Biochemist: The target is an integrase from Gammaproteobacteria. The site is a largely helical surface where aliphatic and aromatic side chains lie among charged ones, so a binder has to cover the greasy parts while leaving the charges with water or a partner.

The target sequence is MALTDIKVRTAKPTDKQYKLTDGGGMHLLVHPNGSKYWRLQYRYEGKQKMLALGVYPEITLADARIRRDEPRKLLANGVDPGDKKKSDKVEQSKARTFKEVAIEWHGTNKKWSEDHAHRVLKSLEDNLFAALGERNIAELKTRDLLAPIKAVEMSGRLEMAARLQQRTMRCTGNSGHYHLFFF

The starting design, a 94-residue minibinder, is SIEVWVTVLRLLVRILRRLLRGLDDEDEARAFLRDVLRQIRHAFVENDEDEEDLEEVEEFVRSFLRRQRRAPRRQIRRVLQFFQMMAQIVAFLQ

Structure prediction before any mutation:
């Protein structure tokens, strides 16, 4: 049976997540934390697959039904909407490494002075490229960010300790007016 | 996914900016953390991200807030600068 706006709005969380089916493979997942997610469950070449359509109430029942239509159209034409979504992301990224993207981004910042631009690039080289530089940016998972983030925290602690030892040498914390031996 | 990367990085920047304005009240800190974690879970679910990865990121964010609350302001500003730069790089593909 199709859902109504009232049914969606009044659905209450329970100890376990549960589904309220709308039709066409779409359901509302009600999570114990109170969140409500629109999902499309479908079969493709004998395998059960799932596609996220959005979060209630930002995405209403009417909005979710509209979002469902594109994947169902792809399925009717023999195309896996999950594969289409992944293929579009890969084409967009063009299988580029983090280093390649970072260097291109660096080149677009035309307002930077030459000295600032050089210090930014040096910072990327020193802190990020060893961990991420050769990784295909489209294949990176969010958890892969955690180690580089910790490394940046660590480098900040070491810099602070060095600055305390060298207080009489400090000019700025620093904008780079001078070439200090740490930045 | 890139969308979740950008979201997580922007939320970490938001944490650091909030700390620089002052976050001494424990009830405010807990409410702020709850909101950040809710937005992270929202992003993971919307983009079909792995639940194990979500749990690891949530634990990291809790620990990150605790560490940065104890950090000198100079360290917070340095970390903020790097995270803003990382967020810009990742968003550049979008």
């Amino acid at each position: 049976m199709a859902l109504t706006d009232i049914k969606v709005r009044t659905a209450k969380p329970t100890d376990k997540q549960y589904k309220l089916t709308d039709g066409g493979g779409m359901h509302l997942l009600v999570h114990p934390n109170g969140s409500k997610y629109w999902r499309l469950q479908y079969r493709y070449e004998g395998k059960q697959k799932m596609l996220a359509l959005g979060v209630y109430p930002e995405i209403t029942l009417a909005d979710a039904r509209i979002r469902r239509d594109e994947p169902r159209k792809l399925l009717a034409n023999g195309v896996d909407p999950g594969d289409k979504k992944k293929s579009d992301k890969v084409e967009q990224s063009k299988a580029r490494t983090f280093k390649e993207v970072a260097i291109e981004w660096h080149g677009t910042n035309k307002k930077w002075s030459e000295d600032h631009a050089h210090r930014v690039l040096k910072s990327l080289e020193d802190n990020l490229f060893a961990a991420l530089g050769e990784r295909n940016i489209a294949e990176l998972k969010t958890r892969d960010l955690l180690a580089p983030i910790k490394a940046v925290e660590m480098s900040g602690r070491l810099e602070m300790a060095a600055r305390l030892q060298q207080r009489t040498m400090r000019c700025t914390g620093n904008s780079g007016h001078y070439h200090l031996f740490f930045f | 996914s890139i969308e979740v990367w950008v979201t997580v990085l922007r939320l970490l920047v938001r944490i650091l900016r909030r700390l620089l304005r002052g976050l001494d009240d424990e009830d405010e800190a807990r409410a702020f953390l709850r909101d950040v974690l809710r937005q992270i879970r929202h992003a993971f679910v919307e983009n079909d991200e792995d639940e194990e990865d979500l749990e690891e990121v949530e634990e990291f964010v809790r620990s990150f807030l605790r560490r940065q609350r104890r950090a000198p302001r100079r360290q917070i500003r340095r970390v903020l600068q790097f995270f803003q730069m990382m967020a810009q790089i990742v968003a550049f593909l979008q």

What kind of evidence is there on its variants?

Structural biologist: All the structures and outcomes are model predictions, untested by experiment. Each variant is compared with the template, meaning the best design so far, which is initially the starting design.

Biochemist: Is the design a worse binder after Q75W?

Structural biologist: No, it is predicted to bind about the same. Gln75, in the binder's fourth helix, only grazes target Glu153 and Arg157. Tryptophan spreads over target Glu153, Gly156 and Met160, but the extra coverage brings no clear benefit, and the template keeps glutamine.

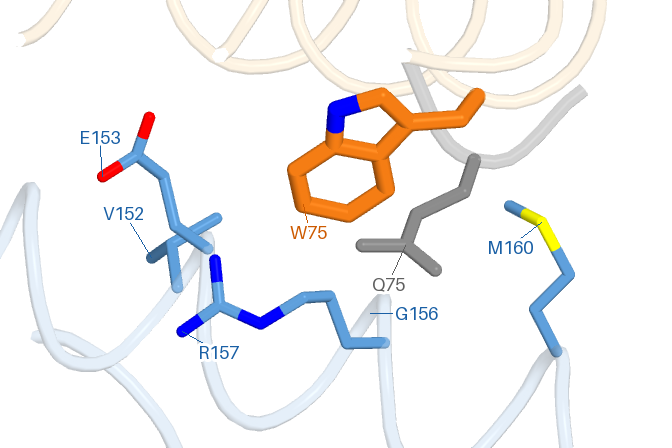
Q75W near target Glu153, Gly156, Arg157 and Met160, with the old side chain gray, the new one orange and target residues blue. Dashes in these pictures mark polar contacts in a single prediction; the discussion ignores those that don't recur across predictions.

Biochemist: Does V45E retain, exceed or fall short of the template's binding?

Structural biologist: It retains it in the model. Val45, in the binder's second helix, rests against target Tyr37, whereas glutamate finds no lasting partner. That small nonpolar contact appears dispensable. The template is unchanged.

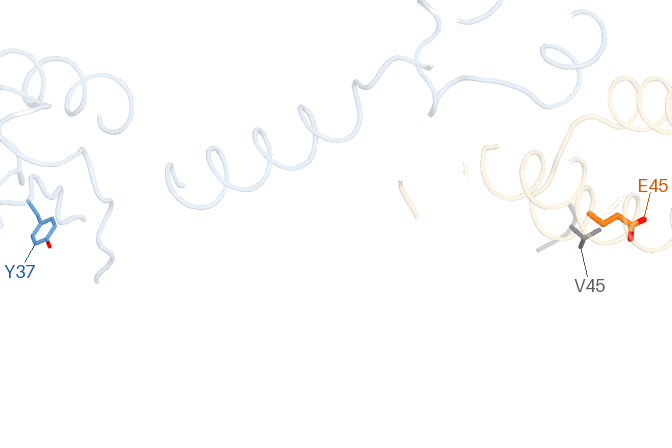
V45E beside target Tyr37.

Biochemist: Does the Q75R variant lose affinity for the target?

Structural biologist: No, predicted affinity is preserved. Where glutamine makes only glancing contact, arginine lies against target Arg157, bringing two positive charges together. Packing may offset repulsion, though the tryptophan result also suggests that this position simply matters little. Gln75 stays.

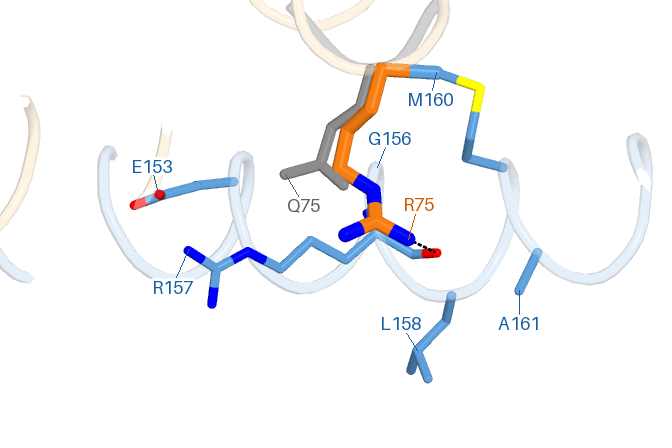
Q75R with target Glu153, Gly156, Arg157 and Met160.

Biochemist: Is binding any worse with Q68L, in the third helix?

Structural biologist: No, it comes out about the same in the prediction. Binder Gln68 forms a hydrogen bond to target Glu153, which leucine cannot make and only brushes. Elsewhere, binder Asp48 gains a salt bridge to target Lys85, so the hydrogen bond is probably either minor or compensated. The mutation is not kept.

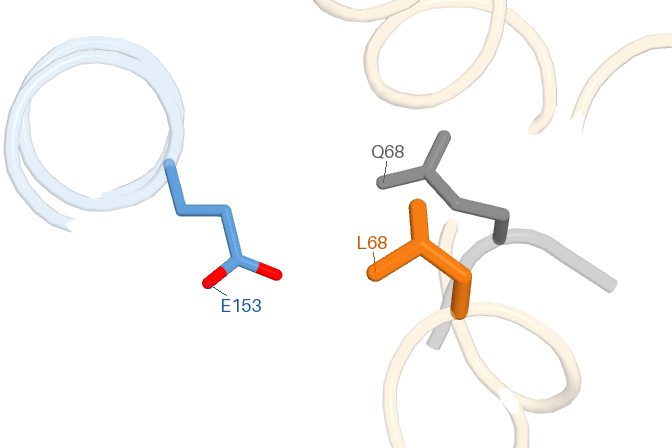
Q68L beside target Glu153.

Biochemist: Where does N47R stand against the template?

Structural biologist: Level with it in computed binding. Asn47, in the binder's second helix, scarcely reaches target Lys89, and arginine settles on nothing. There seems to be little here to lose, and the template stands.

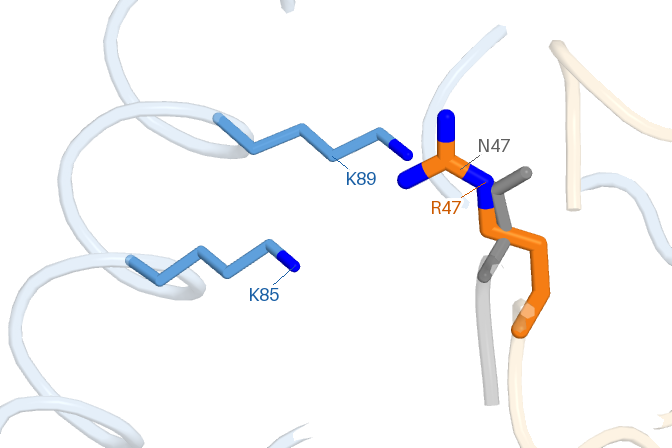
N47R with target Lys85 and Lys89.

Biochemist: Does W5M, in the first helix, cost affinity?

Structural biologist: No, it is predicted to gain affinity. Binder Trp5 lies against target Leu140, Lys141 and Leu145 and donates a hydrogen bond to the backbone of Lys141. Methionine gives up that bond, but keeps all three neighbours and adds target Thr142. Meanwhile binder Val4 leaves Thr142, and binder Arg67 and Met86 settle against target Glu153 and Ile149, respectively. A slim, flexible side chain may let the helices seat better than the rigid indole does. This variant becomes the template.

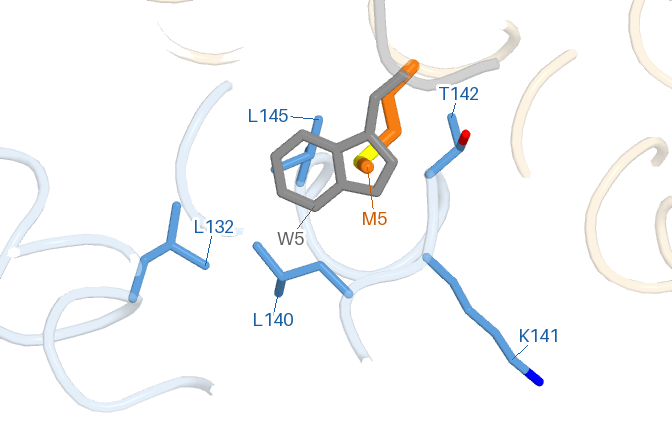
W5M among target Leu140, Lys141, Thr142 and Leu145.

Biochemist: With Met5 in place, does F92M make a worse binder?

Structural biologist: No, modelled binding is about the same. Phe92, near the end of the binder's fourth helix, covers target Glu104, Trp105 and Thr108. Methionine holds on to the first two, and a few contacts appear elsewhere. An aromatic ring seems unnecessary here, but with no gain, Phe92 remains.

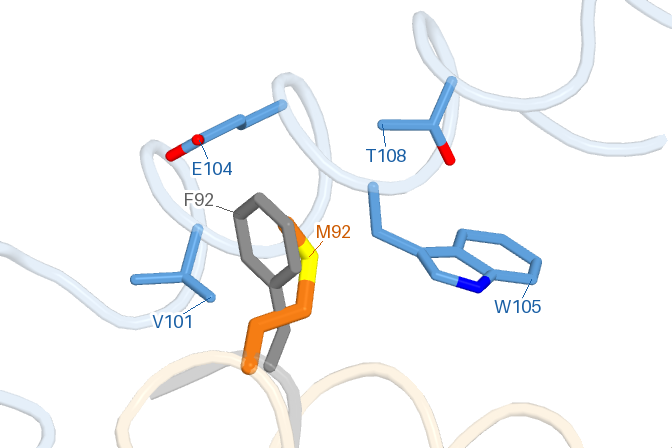
F92M near target Glu104, Trp105 and Thr108, with the old binder laid onto the new pose.

Biochemist: Does I89Y match the template, exceed it or fall short?

Structural biologist: It falls short in predicted binding. Ile89, in the binder's fourth helix, nestles among target Phe98, Ala102, Trp105 and Leu124. Tyrosine trades Leu124 for target Val101 and forms hydrogen bonds to the backbone of Phe98 and Ala102. However, binder Leu9, Arg67 and Gln88 lose their packing against target Leu145, Glu153 and Trp105, respectively. The likely reading is that a long ring with a polar tip fits this hydrophobic patch poorly and shifts the binder, at a cost the new bonds cannot repay. Ile89 stays.

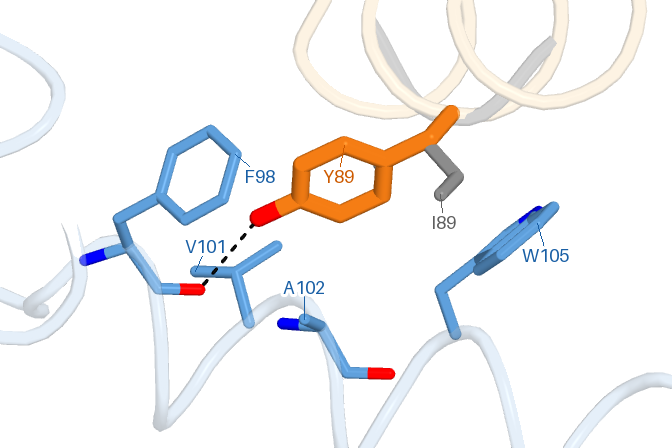
I89Y among target Phe98, Val101, Ala102 and Trp105, with the old binder superposed on the new pose.

Biochemist: Is affinity lost with L93A?

Structural biologist: No, the model has it gaining affinity. Leu93, at the tip of the binder's fourth helix, touches target Val101 and Ile137, and alanine still reaches both. In addition, binder Ile89 picks up target Val101, and binder Val57 meets target Thr142. Trimming the side chain may relieve crowding and let the helix settle. L93A joins W5M in the template.

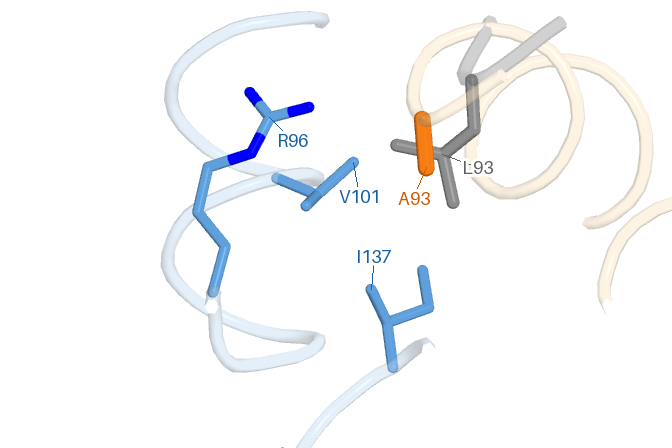
L93A with target Arg96, Val101 and Ile137.

Biochemist: Does V8W bind worse than this new template?

Structural biologist: No, it is expected to bind about equally. Val8, in the binder's first helix, touches only target Thr142, while tryptophan extends to target Leu145, Leu146 and Ile149. Binder Ile89 loses target Val101, so a local gain may be offset farther away. The template keeps valine.

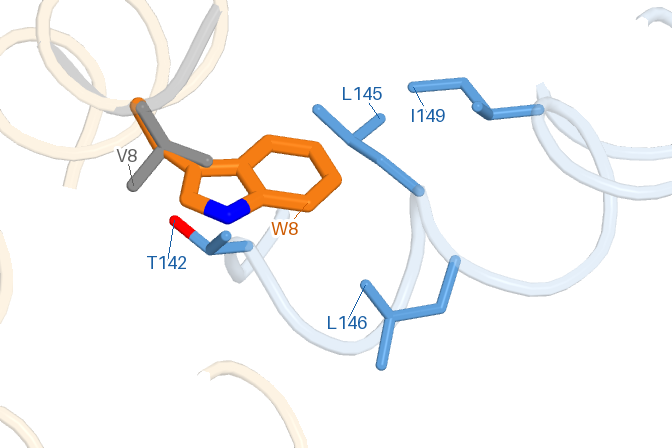
V8W with target Thr142, Leu145, Leu146 and Ile149, the old binder overlaid on the new pose.

Biochemist: How does L9K, at the next position, compare with the template?

Structural biologist: Its predicted binding falls far short. Binder Leu9 sits against target Leu145, whereas lysine makes no stable contact with the target. The losses spread, with binder Glu56, Met86 and Ile89 parting from target Leu146, Ile149 and Leu124, respectively. Taking a charge out of water is costly, so lysine probably cannot occupy the leucine's place, and it may also disturb the packing of the binder's own helices. Leu9 stays.

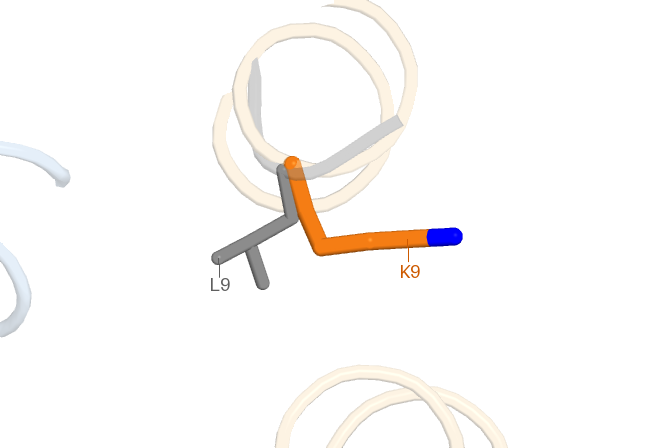
L9K, with the old binder laid onto the new pose and no target residue near enough to draw.

Biochemist: Does the F92A variant lose affinity?

Structural biologist: No, computed affinity is preserved. Alanine gives up the ring's contacts with target Glu104, Trp105 and Thr108 and merely skims target Arg96 and Val101. The contacts alone do not explain why this is tolerated, but as with methionine, the ring appears to contribute little overall. The template is unchanged.

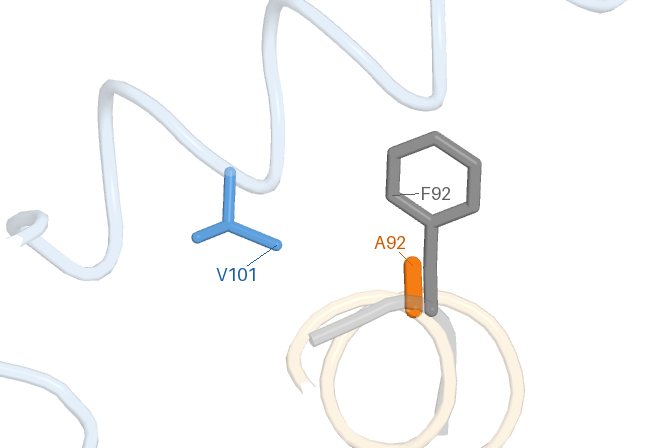
F92A near target Val101, with the old binder superposed on the new pose.

Biochemist: Is the binder worse after R74Y?

Structural biologist: No, it is predicted to bind much as before. Arg74, in the binder's fourth helix, sits close to another positive charge, target Arg163. Tyrosine removes that pairing and leans on target Met160. This looks favorable, but water may already screen the repulsion. Arg74 is retained.

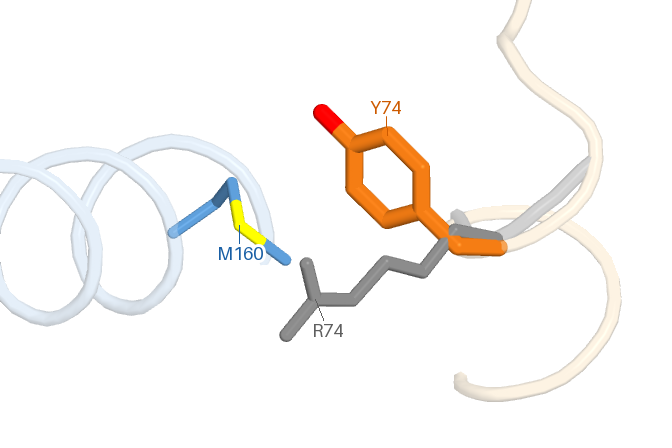
R74Y beside target Met160, with the old binder overlaid on the new pose.

Biochemist: Does I2V retain the template's binding, exceed it or fall below it?

Structural biologist: It retains it, by prediction. Ile2, at the start of the binder's first helix, contacts target Ala138, while the shorter valine just brushes target Ile137. Binder Asp48 also gains a salt bridge to target Lys85. The contact at this end of the chain seems minor, and the mutation is not carried forward.

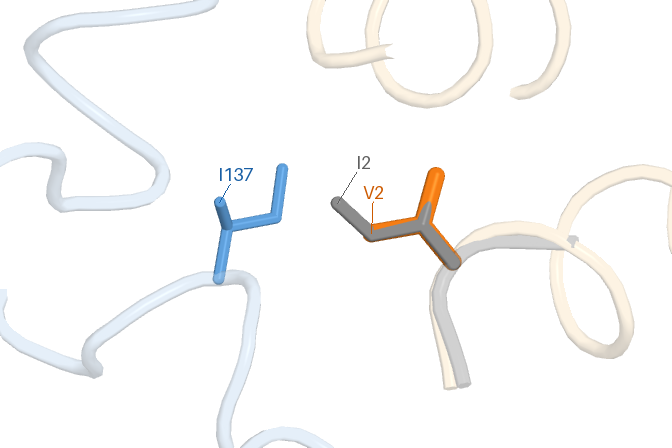
I2V near target Ile137, with the old binder laid onto the new pose.

Biochemist: Does F92R give up any affinity?

Structural biologist: No, affinity holds in the model. Compared with phenylalanine, arginine keeps target Glu104 and Trp105, exchanges target Thr108 for Val101, and forms a salt bridge with Glu104. Exposed salt bridges often yield little, because both partners are already well hydrated. With phenylalanine, methionine, alanine and arginine all about level, this position looks permissive. Phe92 stays.

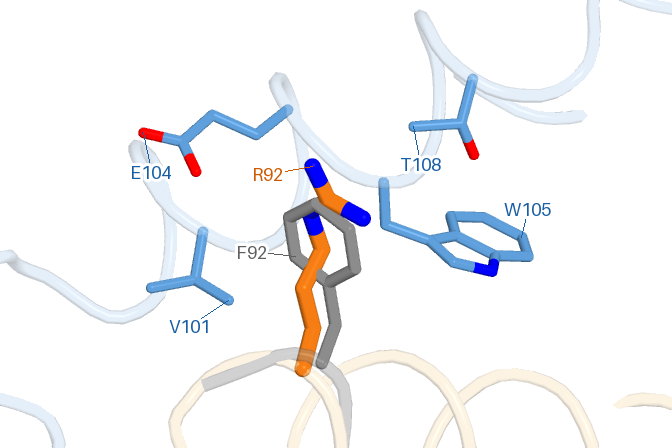
F92R with target Val101, Glu104, Trp105 and Thr108, the old binder superposed on the new pose.

Biochemist: Does F64T leave the design a worse binder?

Structural biologist: No, predicted binding is about the same. Phe64, in the binder's third helix, lies against target Glu153, while threonine has no persistent target contact. Binder Gln75 gains a hydrogen bond to the backbone of Glu153, and binder Phe82 reaches target Ile149, which may compensate. The template keeps phenylalanine.

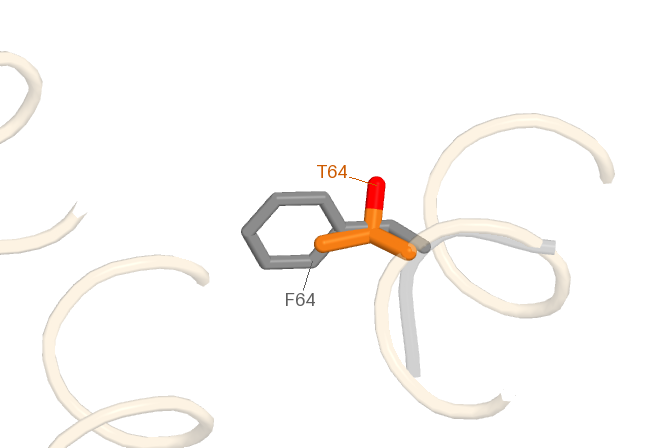
F64T, with the old binder overlaid on the new pose and no target residue close enough to show.

Biochemist: Which design ranks best overall?

Structural biologist: W5M+L93A, which is predicted to bind far better than the starting design, with a confidently modelled interface.

Its sequence is SIEVMVTVLRLLVRILRRLLRGLDDEDEARAFLRDVLRQIRHAFVENDEDEEDLEEVEEFVRSFLRRQRRAPRRQIRRVLQFFQMMAQIVAFAQ

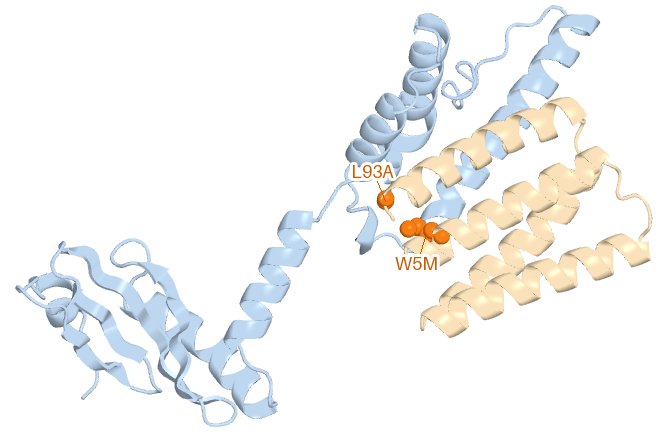
The whole final complex, with the target pale blue, the binder pale orange and the side chains changed by W5M+L93A as orange spheres.

Biochemist: What does this target want from a binder, then?

Structural biologist: The predictions favor nonpolar side chains of the right size on the binder's first and fourth helices. On the first, that means flexible methionine rather than tryptophan at position 5, against target Leu140, Lys141, Thr142 and Leu145, and leucine at 9, against Leu145. On the fourth, it means isoleucine at 89, in the patch around target Phe98 and Trp105, and a small residue, alanine, at 93, beside target Val101 and Ile137.

Binder Phe60, Phe82, Phe83, Met85 and Met86 fill out the modelled hydrophobic face. Binder Asp53 and Glu56 pair with target Arg143, and binder Arg67 and Arg78 with target Glu153 and Glu159, respectively. None of these binder positions is varied, so their importance is inferred from the structure alone.

The predictions argue against lysine at binder position 9 above all, and against tyrosine at 89, which suggests keeping charge and polar bulk out of the hydrophobic interface. The substitutions at binder positions 2, 8, 45, 47, 64, 68, 74, 75 and 92 make little difference, even when they add contacts. What the predictions reward here is a good nonpolar fit, which can mean a smaller side chain.